# Editing a nanobody against a ParE-like toxin

The target is a ParE-like toxin domain-containing protein from Pseudomonadaceae.

Target sequence: MHTIQAILSSCPHQVSACHKAKALDIDQALHAGVPFTALGGKRVRCREGLLRFKLGSDWRLLYQLVATGYVPCALVSRQCFERELKRRRVIKAYNLQSQEKQA

Starting nanobody, numbered sequentially rather than by an antibody scheme: QVQLVETGGGSVQAGDSLTLSCAASERNFKIIYWGWYRQVPGKEREPVAALLGLNGSTNYADSVEGRFTISRDNAKNTMYLRMSSLKPEDTAVYYCAAAYRISSYGRELYWGQGTQVTVSS

Structure prediction before any mutation:
């Protein structure tokens, strides 16, 4: 359902070939057992299991860490990523008791 | 049998430079990742620098960015870490790591034995 090839085939046209190559390198290294922190990945605050990698200043590559490893989720603009975090931070505050999970 | 051998560690003064080397014995398989890690006693091993094999992308820990440079020499199957402006906080055992593309096994990450770097104030 979520392969790096599928993410890259549907990503915005403005994502350069150079950034796509970096995304492929990150994916290969993750599956070879390299820790995400060694590749510049960071946990997204207030989002369990979500990891974010920078592709230049303008793009963010997202992975979900699950029991079986790393699953690529999306490649989005920095602005879209930041807007989505603000929205989900509000939703998280409302749903603290329910512990609702979003993929 | 893959062996990674670190050399170049030692004791230096704050502000000095030092270059670490990591030679990989396996030459028949493509290295897709090179990394340097360091460990201070009582703490977890932490990543310092990374070099991705396909496009040569690098990544550095915030604490060393601008001071350390990772590089490689494919002809020698060797990776380097050039450390400048060394600080006492850089004192640690430094480990090299490499991942190979091995079609029959999938992923494998290999480690060196470690080399001590000590920076005196």
């Amino acid at each position: 359902m979520h392969t790096i090839q599928a993410i890259l085939s549907s990503c915005p046209h403005q994502v350069s070939a150079c950034h796509k190559a970096k995304a492929l390198d990150i994916d290969q290294a993750l599956h070879a057992g390299v820790p995400f922190t060694a590749l510049g990945g960071k946990r997204v605050r207030c989002r369990e299991g979500l990891l974010r990698f920078k592709l230049g200043s303008d793009w963010r590559l997202l992975y979900q860490l699950v029991a079986t490893g790393y699953v690529p989720c999306a490649l989005v603009s920095r602005q879209c990523f930041e807007r989505e975090l603000k929205r989900r931070r509000v939703i998280k505050a409302y749903n603290l008791q329910s512990q609702e999970k979003q993929a | 049998q893959v062996q990674l051998v670190e050399t170049g560690g030692g004791s230096v003064q704050a502000g000095d430079s030092l270059t670490l080397s990591c030679a990989a014995s396996e030459r028949n398989f493509k290295i897709i990742y090179w990394g340097w890690y360091r460990q201070v006693p009582g703490k977890e091993r932490e990543p310092v620098a990374a070099l991705l094999g396909l496009n040569g992308s690098t990544n550095y820990a915030d604490s060393v960015e601008g001071r350390f440079t990772i590089s490689r020499d494919n002809a020698k199957n060797t990776m380097y870490l050039r450390m400048s402006s060394l600080k006492p906080e850089d004192t640690a055992v430094y480990y090299c790591a490499a991942a190979y593309r091995i079609s029959s096994y999938g992923r494998e990450l290999y480690w060196g034995q470690g080399t001590q770097v000590t920076v005196s104030s």

All structures and binding outcomes here were computed, and none was measured.

## Trial 1: N59D

N59D ranked worse than the starting design, the initial incumbent. In the binder's CDR2, Asn59 had hydrogen-bonded to the backbone of target Ala38 and rested against Leu39. Aspartate traded these contacts for a salt bridge with target Lys22, apparently a poor exchange. Unlike asparagine, it has no amide with which to donate a hydrogen bond.

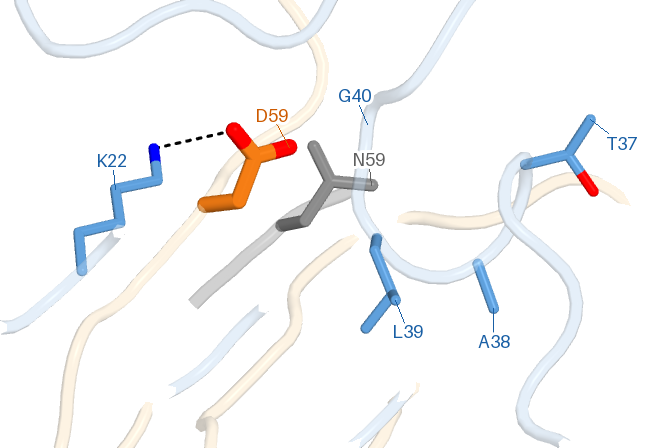
N59D near target Lys22, Ala38 and Leu39, with the old side chain gray, the new one orange and target residues blue. Dashes in these pictures mark polar contacts in a single prediction; the description keeps to bonds found in a majority of the models.

## Trial 2: N59T

N59T also ranked worse. Threonine only grazed target Lys22, Leu39 and Gly40, and the bond to Ala38 again disappeared. Together, the two edits suggested that this position needed both the reach and the donor group of asparagine.

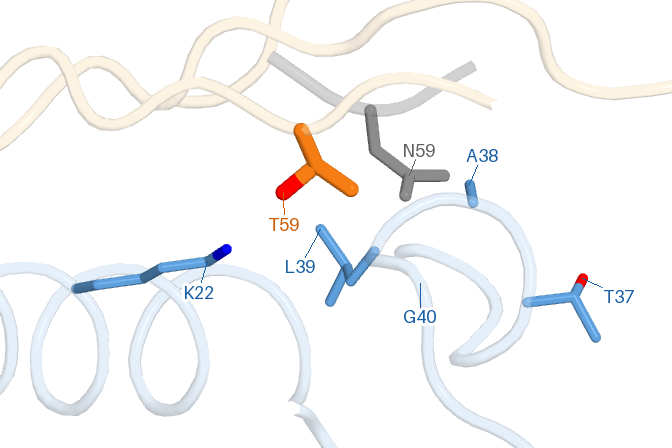
N59T near target Lys22, Ala38, Leu39 and Gly40.

## Trial 3: Y33R

Y33R was predicted to be very harmful. Tyr33, in CDR1, had lain against target Val34 and Leu39. With arginine, the complex could not be modelled reliably, so the new contacts were unknown. A flexible, charged side chain was probably a poor substitute for an aromatic ring on this hydrophobic patch.

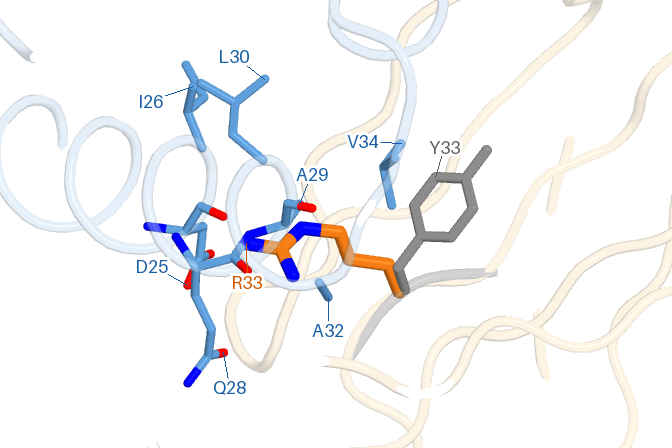
Y33R laid onto the earlier design's pose, near target Ala29, Ala32 and Val34.

## Trial 4: A99G

A99G ranked below the incumbent. Ala99, in CDR3, had brushed target Ala32 and Val34, whereas glycine kept no consistent contact. Binder Arg107 also stopped leaning on target His31. The lost methyl group may have filled a small space or steadied the loop.

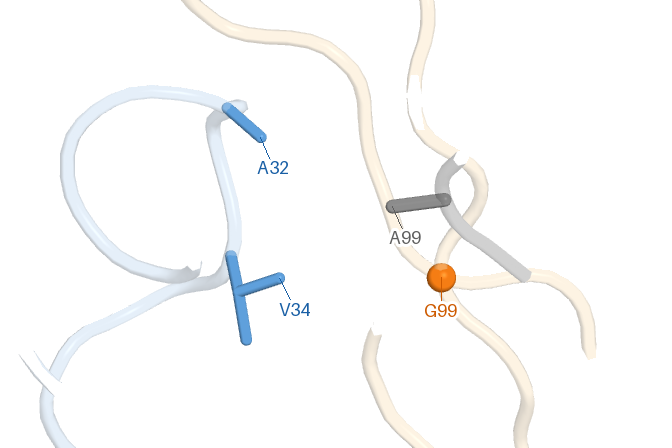
A99G beside target Ala32 and Val34.

## Trial 5: A50L

A50L ranked far worse. Ala50, in CDR2, had made only light contact with target Ala38, and the leucine variant gave no dependable binding arrangement. That light contact evidently did not signal spare room, and the larger side chain may have kept the surfaces from meeting.

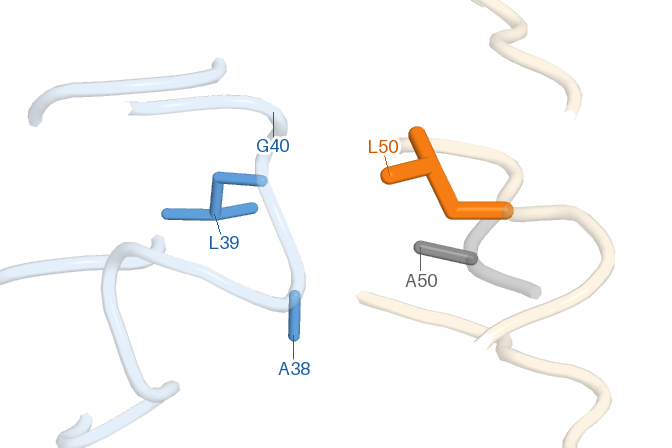
A50L near target Ala38, Leu39 and Gly40.

## Trial 6: E108K

E108K was predicted to be helpful and became the incumbent. Both side chains at this CDR3 position merely skimmed target Ala32. Elsewhere, binder Leu54 gained a backbone hydrogen bond to target Asp25, binder Tyr33 reached target Ala29, and binder Leu52 exchanged target Leu39 for Lys22. Binder Arg107 lost its bond to the backbone of target His31. The charge reversal may have acted indirectly, since the residue's own contacts did not explain the gain.

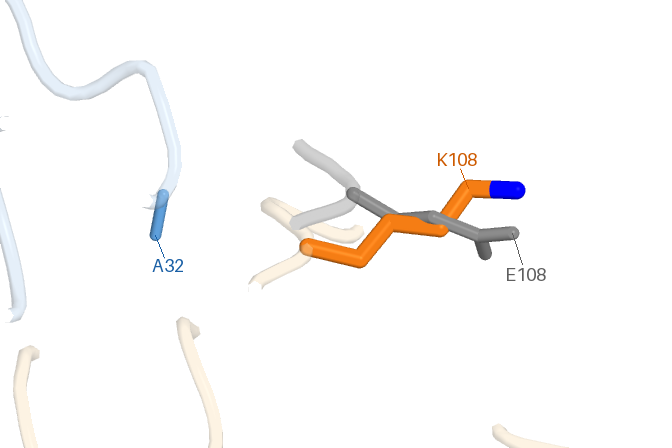
E108K beside target Ala32.

## Trial 7: R107K

R107K was predicted to be harmless but no improvement, so arginine stayed. In CDR3, Arg107 had lain against target His31, and lysine touched both His31 and Ala32 amid contact gains and losses elsewhere. Either long, flexible, positive side chain seemed acceptable.

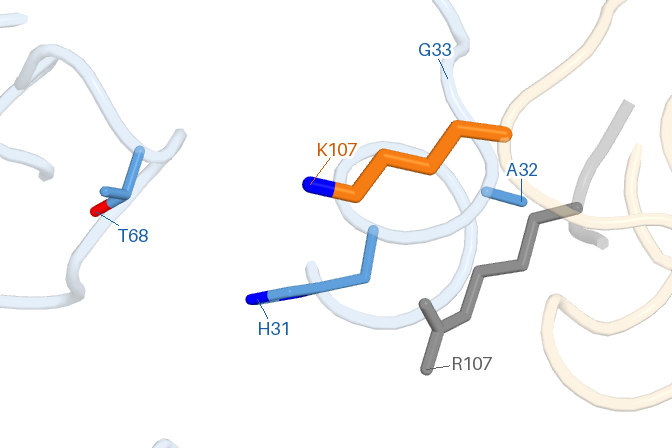
R107K with the old binder laid onto the new pose, near target His31, Ala32 and Gly33.

## Trial 8: R107W

R107W ranked far worse. Tryptophan extended the contact from target His31 to Gln28 and Ala32, but binder Leu109 lost its backbone-to-backbone hydrogen bond with Ala32, and binder Tyr33 left target Ala29. The rigid, bulky ring may have won its contacts by disturbing more valuable ones.

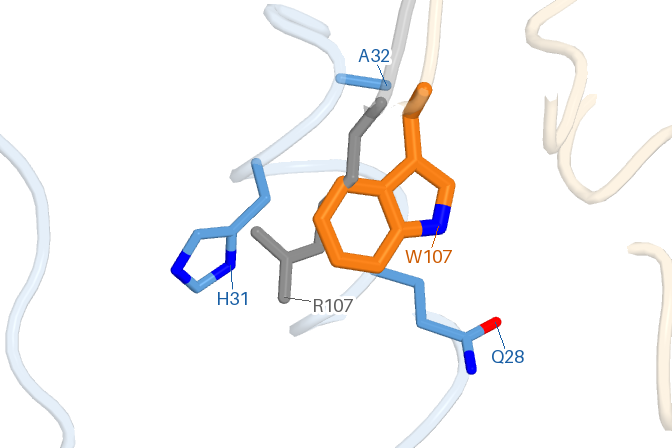
R107W near target Gln28, His31 and Ala32.

## Trial 9: R101L

R101L ranked about level with the incumbent and was not kept. Arg101, in CDR3, had rested against target Gln28, which leucine scarcely reached. Neither that contact nor the positive charge appeared to matter much.

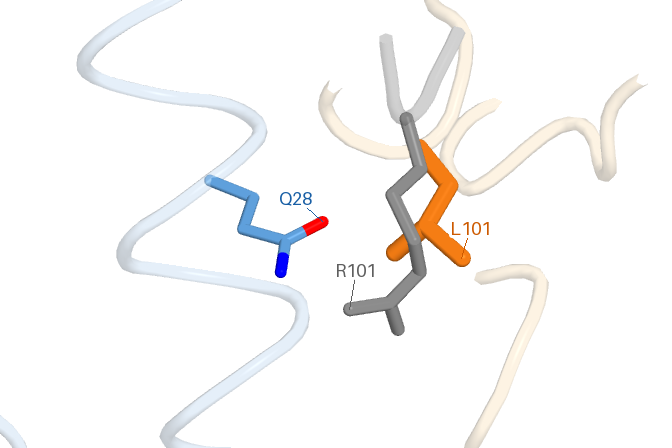
R101L beside target Gln28.

## Trial 10: N55S

N55S ranked better and joined E108K in the incumbent. By this stage, Asn55 in CDR2 touched target Lys22 and hydrogen-bonded to the backbone of Cys18, while its own backbone bonded to target Asp25. Serine gave up Cys18 but kept the rest, adding contact with target Ala21 and a side-chain hydrogen bond to Asp25. Its short hydroxyl-bearing side chain probably suited that carboxylate beside the target helix.

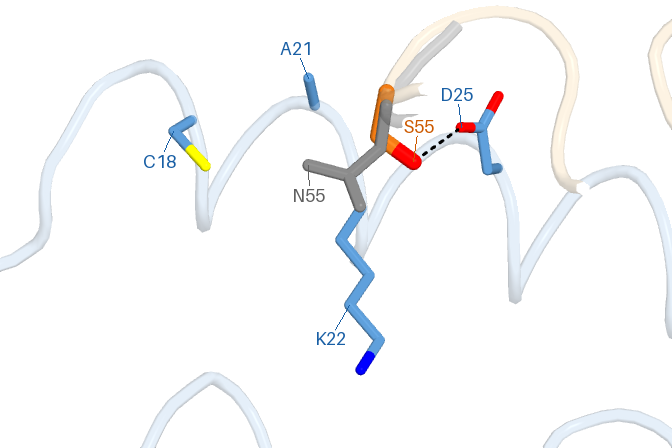
N55S near target Cys18, Ala21, Lys22 and Asp25.

## Trial 11: I32T

I32T left the ranking essentially unchanged and was not adopted. Isoleucine and threonine at this CDR1 position both sat against target Gln28. Their shared branched shape may have been enough, despite the difference in polarity.

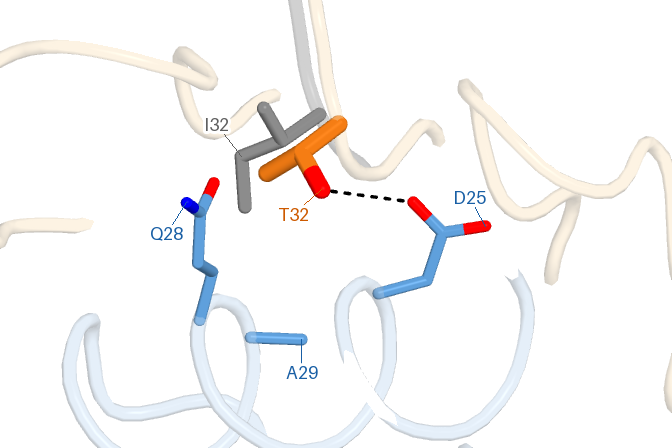
I32T near target Asp25, Gln28 and Ala29.

## Trial 12: S55F

S55F was predicted to be harmful. Phenylalanine spread over target Ala21, Leu24 and Asp25 and kept the backbone bond to Asp25, but could not replace serine's side-chain bond. Binder Leu54 lost target Ala21 and Leu24, and binder Asn59 lost its bond to target Ala38. The ring seemed to crowd out its neighbour while sacrificing a useful hydroxyl.

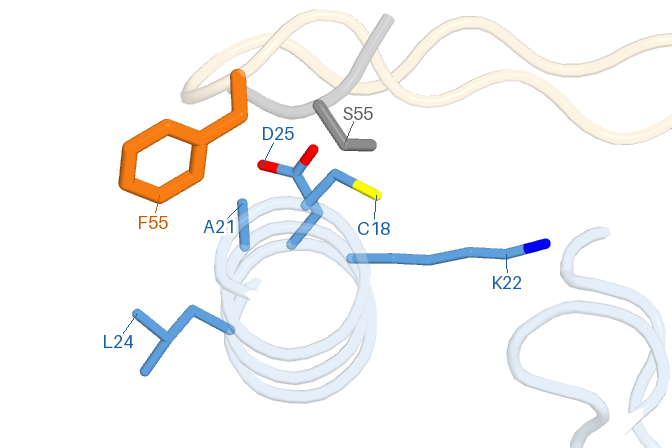
S55F near target Ala21, Lys22, Leu24 and Asp25.

## Trial 13: A50R

A50R ranked far below the incumbent. Where alanine had grazed target Ala38, arginine brought a positive charge close to target Lys22, and binder Asn59 lost hold of target Ala38 and Leu39. Repulsion may have contributed, but uncharged leucine had also fared badly, making size the likelier common cause.

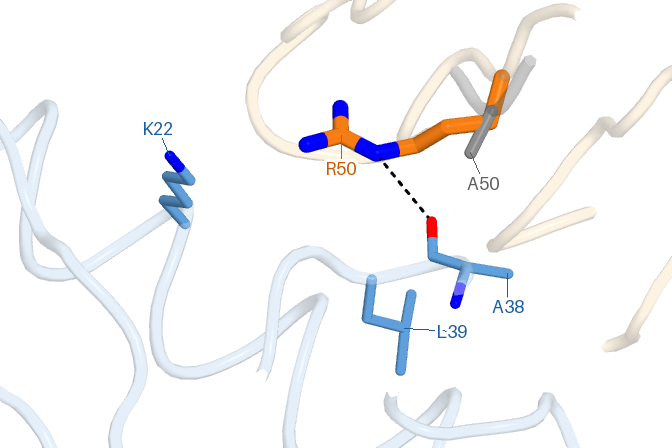
A50R near target Lys22, Ala38 and Leu39.

## Trial 14: A99R

A99R was predicted to be very harmful. Arginine made fuller contact with target Ala32 than alanine had, so the contacts alone did not explain the drop. With glycine also ranking worse, the position seemed to suit a small nonpolar side chain.

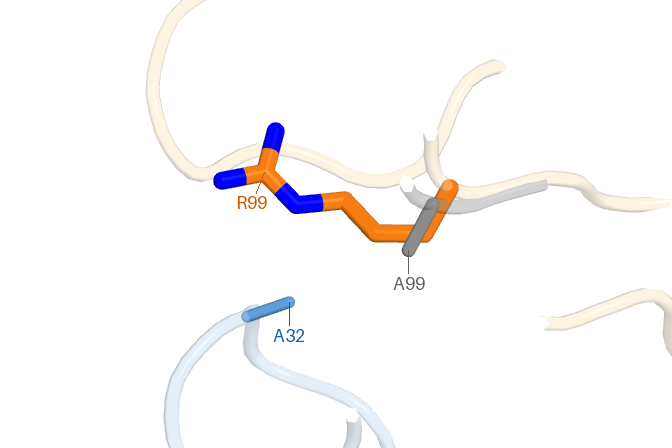
A99R beside target Ala32.

## Trial 15: L54N

L54N made no appreciable difference to the ranking, and leucine remained. Leu54, in CDR2, had nestled against target Ala21 and Leu24. Asparagine instead touched and hydrogen-bonded to target Asp25, perhaps compensating for the lost hydrophobic contact. The backbone bond to Asp25 persisted.

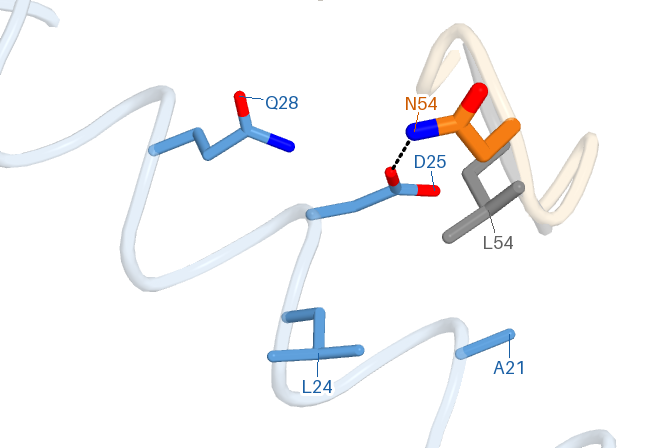
L54N near target Ala21, Leu24 and Asp25.

## Trial 16: L54M

L54M likewise tied with the incumbent and was set aside. Methionine lay against target Asp25 rather than Ala21 and Leu24. All the residues tried here kept the backbone bond to Asp25, which suggested that the main chain mattered more than the side chain.

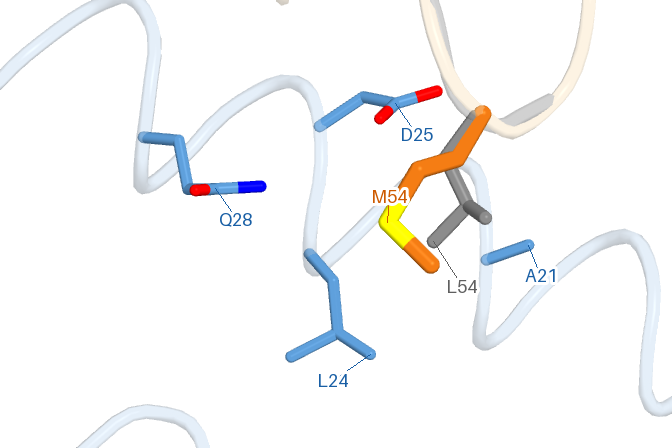
L54M near target Ala21, Leu24 and Asp25.

## Trial 17: G53M

G53M ranked better and was carried forward with E108K and N55S. Glycine and methionine at this CDR2 position both had only marginal contact with target Asp25, leaving the gain unexplained by contacts. Replacing a flexible glycine may have steadied the loop.

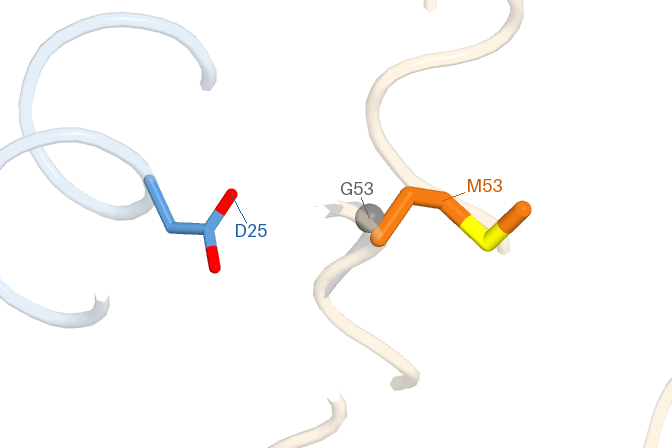
G53M beside target Asp25.

## Trial 18: L52Y

L52Y was predicted to be harmful. Leu52, in CDR2, had rested on target Asp25, and tyrosine also reached Lys22 and Leu39. However, binder Asn59 lost its bond to target Ala38, binder Ser57 left target Lys22, and framework Tyr37 left target Pro35. The larger ring probably displaced more than it contributed.

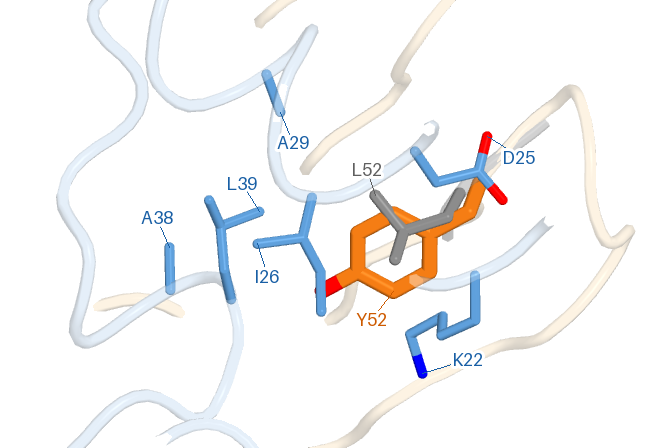
L52Y near target Lys22, Asp25, Ala38 and Leu39.

## Trial 19: I32T

I32T, now tried on the incumbent carrying G53M, again ranked about the same and was not kept. Threonine preserved isoleucine's contact with target Gln28 and added a hydrogen bond to it. Binder Arg107 meanwhile lost its own bond to Gln28 and its contact with target Ala32, so the changes may have cancelled.

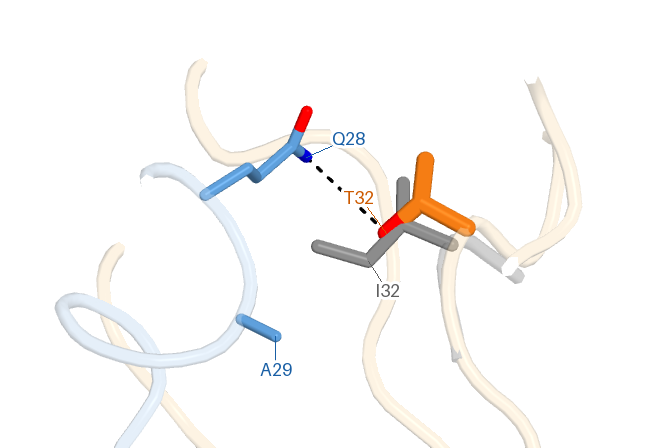
I32T beside target Gln28 and Ala29.

## The final design

The best design combined G53M, N55S and E108K. It ranked far better than the start, and its interface was predicted with confidence.

Final sequence: QVQLVETGGGSVQAGDSLTLSCAASERNFKIIYWGWYRQVPGKEREPVAALLMLSGSTNYADSVEGRFTISRDNAKNTMYLRMSSLKPEDTAVYYCAAAYRISSYGRKLYWGQGTQVTVSS

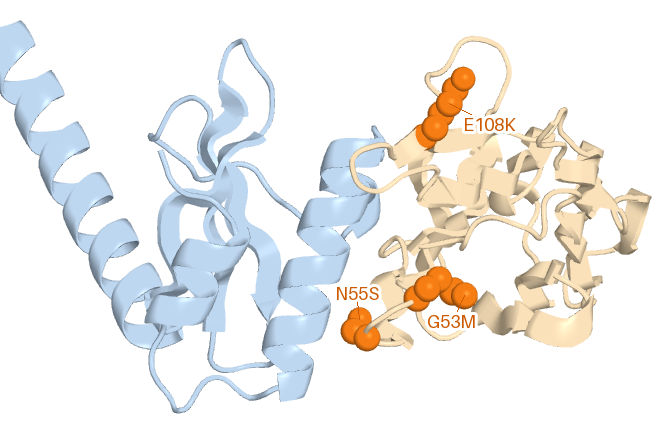
The whole final complex, with the target pale blue, the binder pale orange and side chains that differ from the start as orange spheres.

## What this target wants from a binder

The predictions favored a binder that covered the target's hydrophobic patch and held it with well-placed hydrogen bonds. Binder Tyr33 supplied an aromatic ring over target Ala29, Val34 and Leu39, while framework Tyr37 and Pro47, neither of them edited, covered target Pro35, Thr37 and Ala38.

Target Asp25 anchored CDR2 through the backbones of binder residues 54 and 55, with a small hydroxyl-bearing side chain preferred at 55. Binder position 59 favored asparagine's amide, bonded to the backbone of target Ala38. In CDR3, the backbone of Leu109 bonded to target Ala32, and position 107 accepted arginine or lysine beside target His31.

On the binder, the predictions also favored alanine at 50 and 99, leucine over tyrosine at 52, and, for reasons the contacts left open, methionine at 53 and lysine at 108. Positions 32, 54 and 101 tolerated the substitutions tried. The changes to avoid were arginine at 33, aspartate or threonine at 59, glycine at 99, bulk at 50 or 99, and aromatic rings at 52, 55 or 107, where new contacts came at the expense of established hydrogen bonds.